# Side-chain swaps in a minibinder against an Aerococcus MarR regulator

The target was a MarR family transcriptional regulator from Aerococcus.

Target sequence: MEFVKDHLSTLLFQVATLEKSYIDKQVKKANLNIIQAKSLYYIHLHPQLIQKELAEYLDKPHATTSNIVTSLENKGYLYRKQISGNEQKKYLFLTPQGEKLAKEIQFIFDQLEEIVTNNLSLNEKKKSKNYSNVFTIIYKNKNKKGVAYVKNIKTHPHTLNLA

Starting binder: DEDRISEEEFLEIIDRFLERAGFPLDSPAADFFRERALAAYRAAGGNAVEAVRALLRGHVRAFRDSWLGTGPPETRRFFEEFAAALRRS

A model of the two together, with the target as the first chain:
Amino acid sequence: MEFVKDHLSTLLFQVATLEKSYIDKQVKKANLNIIQAKSLYYIHLHPQLIQKELAEYLDKPHATTSNIVTSLENKGYLYRKQISGNEQKKYLFLTPQGEKLAKEIQFIFDQLEEIVTNNLSLNEKKKSKNYSNVFTIIYKNKNKKGVAYVKNIKTHPHTLNLA
Amino acid sequence: DEDRISEEEFLEIIDRFLERAGFPLDSPAADFFRERALAAYRAAGGNAVEAVRALLRGHVRAFRDSWLGTGPPETRRFFEEFAAALRRS
Repeated sequence: MEFVKDHLSTLLFQVATLEKSYIDKQVKKANLNIIQAKSLYYIHLHPQLIQKELAEYLDKPHATTSNIVTSLENKGYLYRKQISGNEQKKYLFLTPQGEKLAKEIQFIFDQLEEIVTNNLSLNEKKKSKNYSNVFTIIYKNKNKKGVAYVKNIKTHPHTLNLA
Repeated sequence: DEDRISEEEFLEIIDRFLERAGFPLDSPAADFFRERALAAYRAAGGNAVEAVRALLRGHVRAFRDSWLGTGPPETRRFFEEFAAALRRS
């Protein structure tokens, strides 16, 4: 039981420390700061968002939000439209490039959840090897673009037998 | 069940994590994380592997919500304190 307790506590620490580093790296690859990445992803999640609503979400002044929107617009990730006959409301829309990037951000979070869920299978009887591999999988995914799951080649010979 | 443990044994796992992460064990952040961990333990029926799986899944989801700024304020505060602790280590 002491070995299992130590291993599980170490696994908690490894996953928790890697998730922030992983998301920060992917955002940096897109030449975005965190606020820009949050803005892009929030627009993806909220169709028909107007600039005022983005400012409320970010808890930023209108001028600061306008600068964020202009920066993303200059990078080709979004555009603004006014609806004819309205109160000068500016709606925010993602370009195809912006949608692709928002989906990559979503994929990062989905991938982290799947790695944690799938690599702690109840059917894996060599628990020390399996738990160590969560760190390896997250680390290897950190080094690849658009990565699917990395197979545990050297420490999961029984994976072929459990399938 | 070979992975069944007591609540006290499960909290030992959590306290080892908190110490390694740099949280004082008598801190509000440690108390917050323990409450989340006990919820996962109870949902897992005392199975340690399932409890850790549930806790890690919830932690990843809470991290996403905190990153977006849409989760509960206590969750956002926890991740801010966690990030600060990592910078000191």

All structures and outcomes here were predicted by computation, and none was measured in a laboratory.

## 1. L56I+V60A

On binder helix 3, Leu56 lay against target Leu11, Leu12, Val15 and Val116, while Val60 met target Leu112, Glu113 and Val116. With both swapped, predicted binding rose.

The binder shifted, its Ile56 meeting target Leu11, Val15 and Leu120, and its Ala60 only grazing target Glu19. Binder Glu2 and Asp3 gained polar links to target Lys129 and Tyr131. The reshaped helix may have seated better, though neither swap could be credited alone. Both were kept.

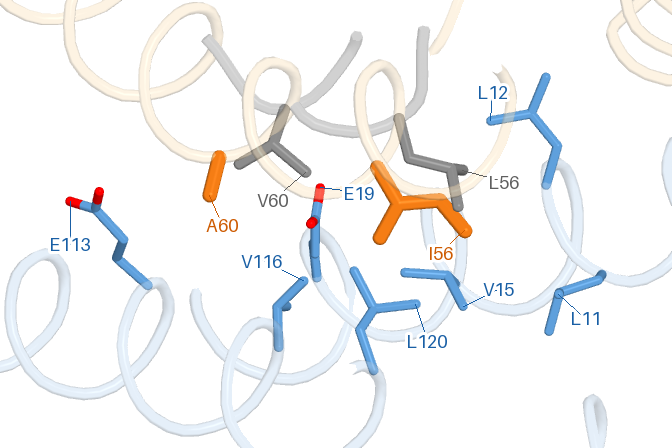
L56I+V60A near target Leu11, Val15, Glu113 and Leu120, with old side chains gray, new ones orange and target residues blue. These views use one predicted model apiece and draw its polar contacts as dashes; the description keeps to bonds found in a majority of the models.

## 2. F82Y

Phe82, on binder helix 4, touched target Phe13 and Ala16. The change to tyrosine hurt modelled binding and was discarded.

Tyr82 kept only the alanine contact, and binder His59 lost its hydrogen bond to target Glu19. The added hydroxyl probably disturbed a close nonpolar fit.

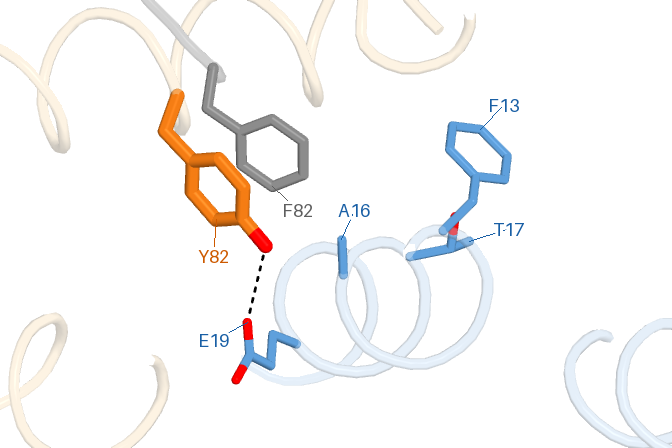
F82Y beside target Phe13, Ala16, Thr17 and Glu19.

## 3. I13D

Ile13, on binder helix 1, rested against target Lys5, Leu8 and Ser9. Aspartate here was predicted to destabilize binding, so isoleucine stayed.

Asp13 found no lasting partner, and the binder moved on the target. A short, charged side chain was presumably a poor cover for target Leu8.

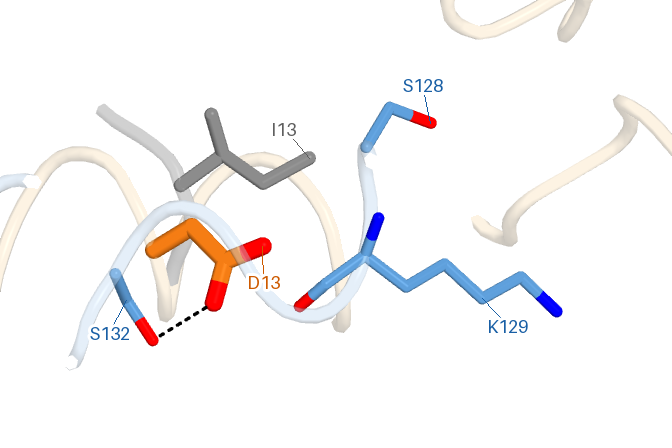
I13D, with the old binder laid onto the new pose, near target Ser128, Lys129 and Ser132.

## 4. R61D

Arg61, on binder helix 3, formed a salt bridge with target Glu113. Following R61D, the target was expected to be bound far worse than by the best design so far.

The mutant could not be placed reliably and was dropped. Replacing an attraction to the glutamate with a repulsion was a plausible cause.

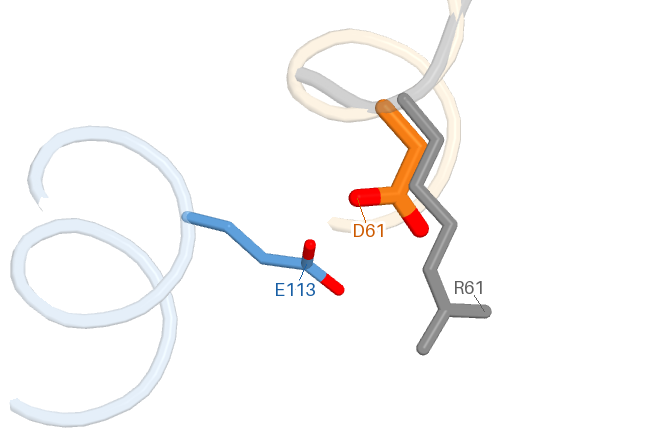
R61D laid onto the earlier design's pose, beside target Glu113.

## 5. V52I

Val52, on binder helix 3, contacted target Leu8. With isoleucine, computed binding was roughly preserved.

Although larger, Ile52 made no consistent target contact, so the extra carbon apparently offered nothing. Valine was retained.

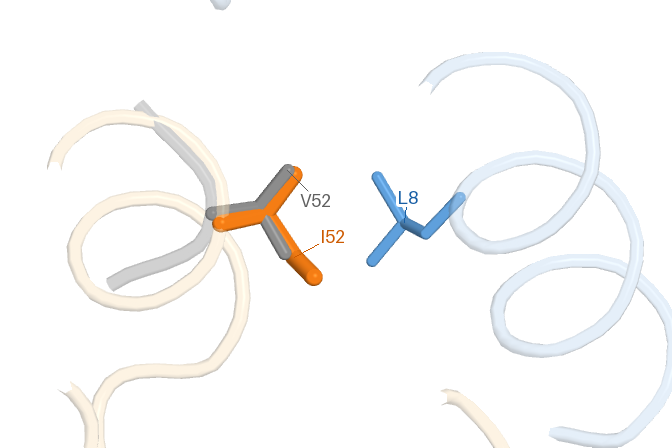
V52I next to target Leu8.

## 6. R64D

Arg64, on binder helix 3, leaned on target Phe109 and paired with target Asp110. When aspartate was tried, predicted binding dropped steeply.

No dependable arrangement of the complex emerged, and the swap was rejected. Aspartate probably lacked the length to cover the ring and repelled the acidic partner.

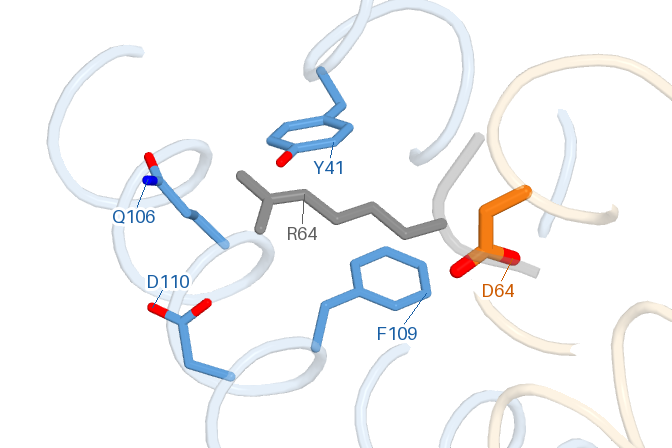
R64D laid onto the earlier design's pose, near target Tyr41, Gln106, Phe109 and Asp110.

## 7. L68S

Leu68, on binder helix 3, sat against target Tyr41 and Leu45. The change to serine greatly helped modelled binding and was carried forward.

Backbone hydrogen bonds appeared between binder Ser68 and target His46, and between binder Ser66 and target Tyr57. A small polar residue may have let this stretch settle more comfortably, which suggests that a hydrophobic contact is not always worth its bulk.

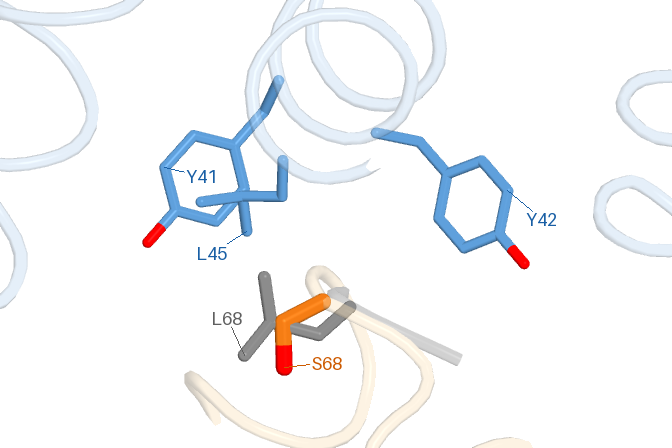
L68S beside target Tyr41, Tyr42 and Leu45.

## 8. R53E

Arg53, on binder helix 3, touched target Leu120 and Glu124. Reversing its charge was about neutral for predicted binding, and the swap was not adopted.

Glu53 still met the leucine. That contact likely depended on the carbon stem common to both side chains rather than on charge.

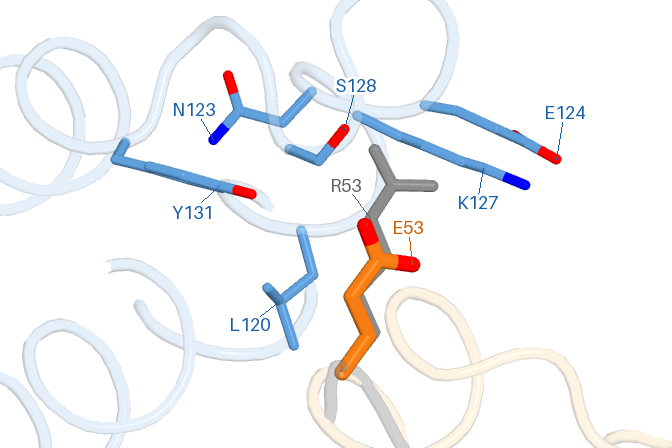
R53E near target Leu120, Glu124, Lys127 and Tyr131.

## 9. F82W

In the best design so far, binder Phe82 rested on target Ala16. Following F82W, the target was expected to be bound much more weakly.

Trp82 reached both target Phe13 and Ala16, but binder Phe17, Ala83 and Leu86 each lost a contact. The larger ring seemed to crowd out its neighbors, and phenylalanine stayed.

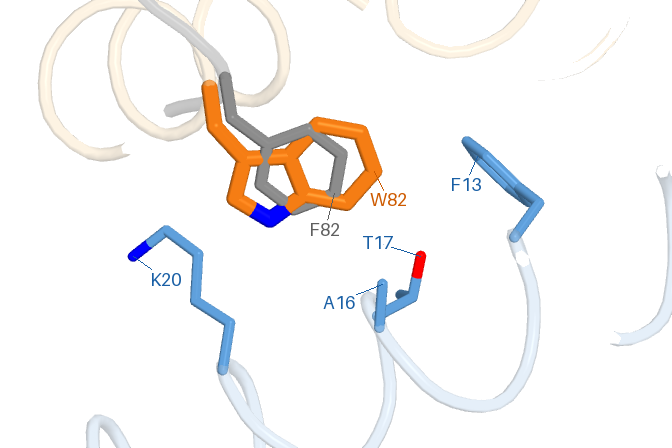
F82W among target Phe13, Ala16, Thr17 and Lys20.

## 10. A21N

Ala21, on binder helix 1, faced the ring of target Phe13. With asparagine, computed binding was severely impaired, and the mutant was set aside.

Asn21 still touched the ring, but binder Leu86 no longer did. A larger, polar amide probably fitted badly where a methyl group had sufficed.

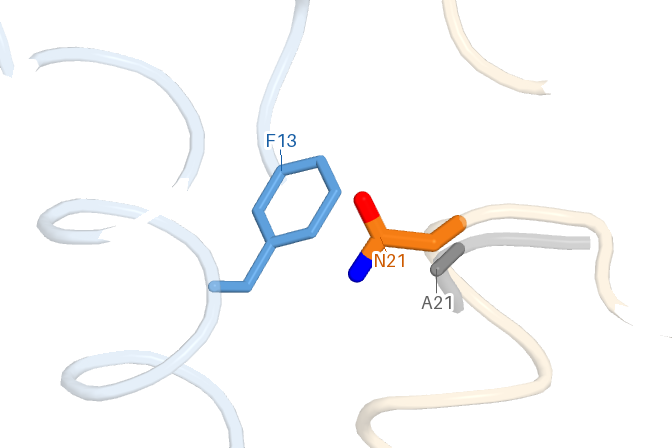
A21N against target Phe13.

## 11. R87E

Arg87, on binder helix 4, had no persistent contact with the target. When glutamate was tried, predicted binding rose, and the swap was kept.

Glu87 had no such contact either. Elsewhere, binder Ala60 met target Glu113, and binder Ser68 lost its bond to target His46. These contacts did not explain the gain, though a longer-range electrostatic effect was possible.

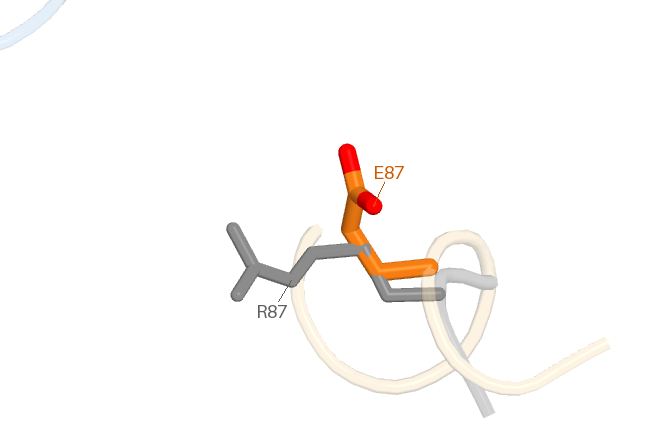
R87E, with no target residue close enough to draw.

## 12. R20K

Arg20, on binder helix 1, hydrogen-bonded to target Thr10 and lay along target Phe13. The change to lysine made little difference to modelled binding.

Lys20 preserved those contacts, touched target Ser9 and added a salt bridge to target Asp6. Either long, basic residue apparently served, and arginine remained.

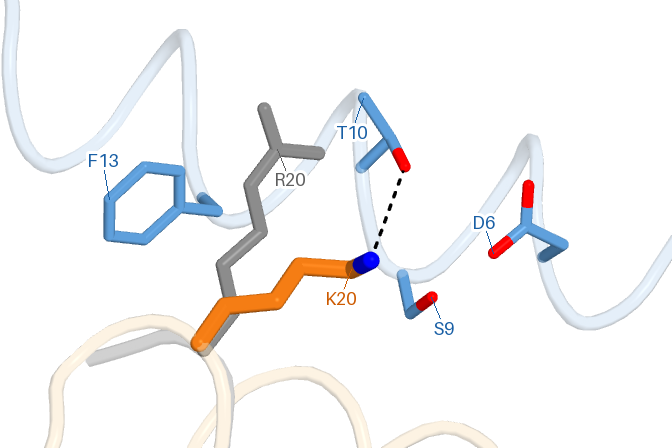
R20K near target Asp6, Ser9, Thr10 and Phe13.

## 13. D3N

Asp3, in the binder's opening loop, hydrogen-bonded to target Tyr131. Asparagine was judged essentially neutral for predicted binding and was not taken forward.

Asn3 held no steady contact, implying that this bond contributed little.

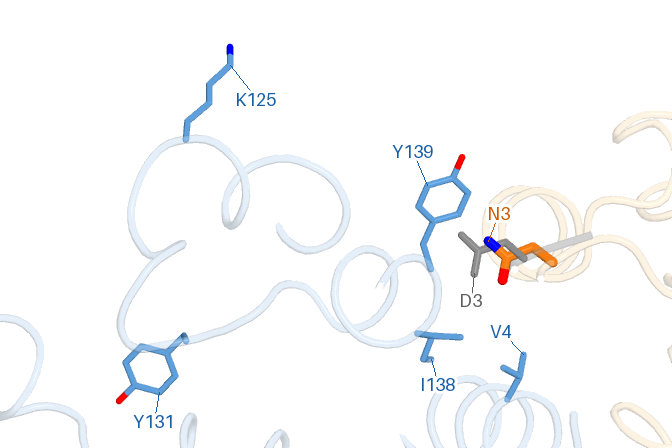
D3N with target Val4, Lys125, Tyr131, Ile138 and Tyr139.

## 14. I56V+S66N

On binder helix 3, Ile56 nestled among target Leu11, Leu12, Val15, Val116 and Leu120, while Ser66 just brushed target Tyr57. Following both swaps, the target was expected to be bound far less well than by the best design so far.

Val56 retained only target Val15 and Leu120. Asn66 hydrogen-bonded to target Lys38 and made a backbone bond with target Tyr57. Lost hydrophobic packing may have outweighed the new bonds, but the swaps were not tested separately. Neither was kept.

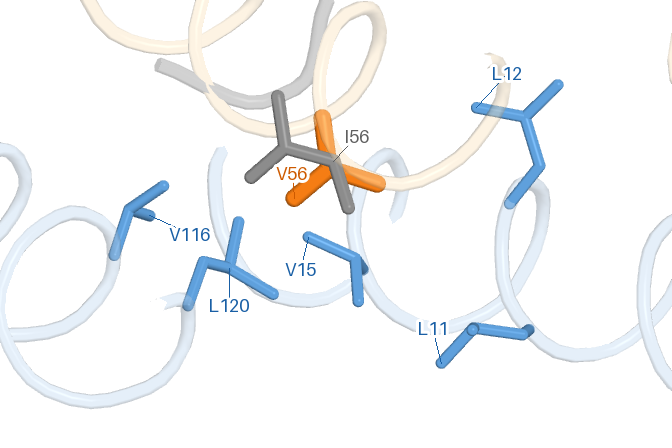
I56V among target Leu11, Leu12, Val15, Val116 and Leu120.

## 15. F17N

Phe17, on binder helix 1, covered target Leu12, Phe13 and Ala16. With asparagine, computed binding was greatly impaired, so phenylalanine was retained.

Asn17 hydrogen-bonded to target Ser9 instead. The binder shifted and lost its salt bridges to target Glu2 and Lys5, suggesting that the ring had anchored helix 1.

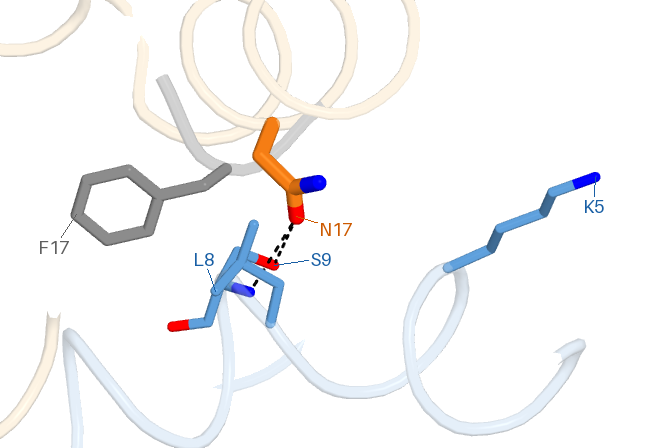
F17N, with the old binder laid onto the new pose, near target Lys5, Leu8 and Ser9.

## 16. I5V

Ile5, in the binder's opening loop, touched target Met1. When valine was tried, predicted binding held about steady.

Val5 reached the same methionine, so the missing carbon seemed dispensable. The swap was not adopted.

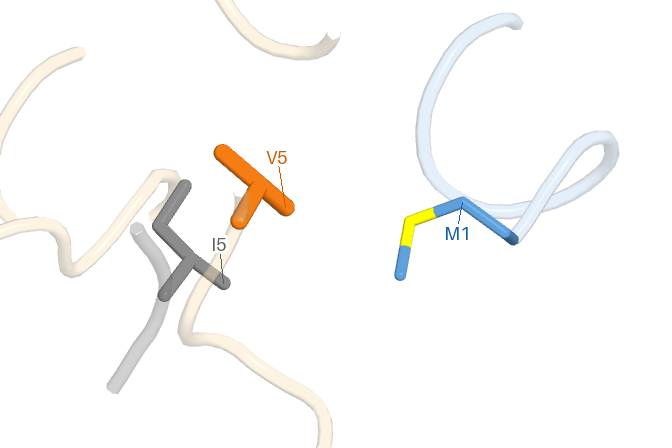
I5V beside target Met1.

## 17. F82V

Binder Phe82 now lay against target Ala16 and Lys20. The change to valine badly hurt modelled binding and was rejected.

Val82 scarcely reached the alanine, while binder Phe63 and Leu86 lost contact with target Lys20 and Thr17, respectively. Valine was probably too small for a space that phenylalanine fitted closely.

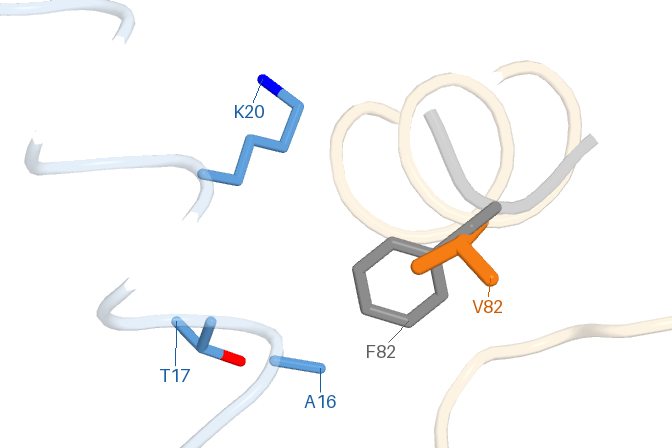
F82V near target Ala16, Thr17 and Lys20.

## What this target wants from a binder

The best design overall carried L56I+V60A+L68S+R87E and was predicted to bind far better than the starting binder, with a confidently modelled interface.

Final binder: DEDRISEEEFLEIIDRFLERAGFPLDSPAADFFRERALAAYRAAGGNAVEAVRALIRGHARAFRDSWSGTGPPETRRFFEEFAAALERS

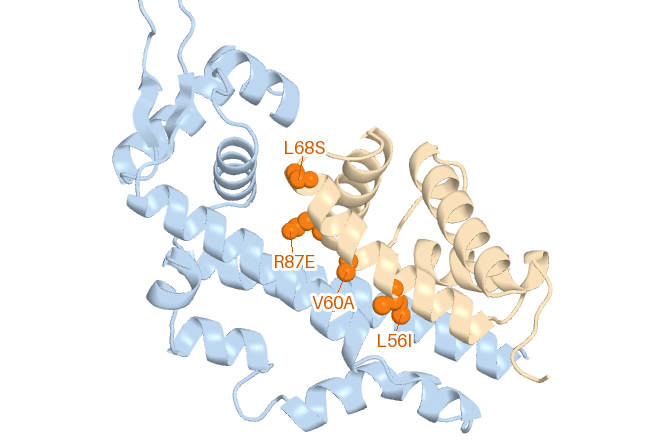
The final complex, with the target pale blue, the binder pale orange and the side chains of L56I+V60A+L68S+R87E as orange spheres.

The predictions favored a closely fitted nonpolar surface over target Leu8, Leu12, Phe13 and Ala16. On the binder, this meant aliphatic Ile13, aromatic Phe17, small Ala21 and Phe82, which outperformed tyrosine, tryptophan and valine. On helix 3 they favored Ile56 together with Ala60, basic Arg61 and Arg64 facing target Glu113 and Asp110, and small, polar Ser68. Binder Phe63 and Trp67 also packed broadly around target Ile23 and Phe109, but were never varied. Glutamate was preferred at binder position 87 despite making no steady contact.

The predictions argued against polar residues at binder positions 13, 17 and 21, acidic ones at 61 and 64, and the I56V+S66N pair. Binder positions 3, 5, 20, 52 and 53 tolerated the swaps tried. Overall, they favored preserving the hydrophobic fit and the arginines opposite the target's acidic patch over adding side-chain hydrogen bonds or salt bridges.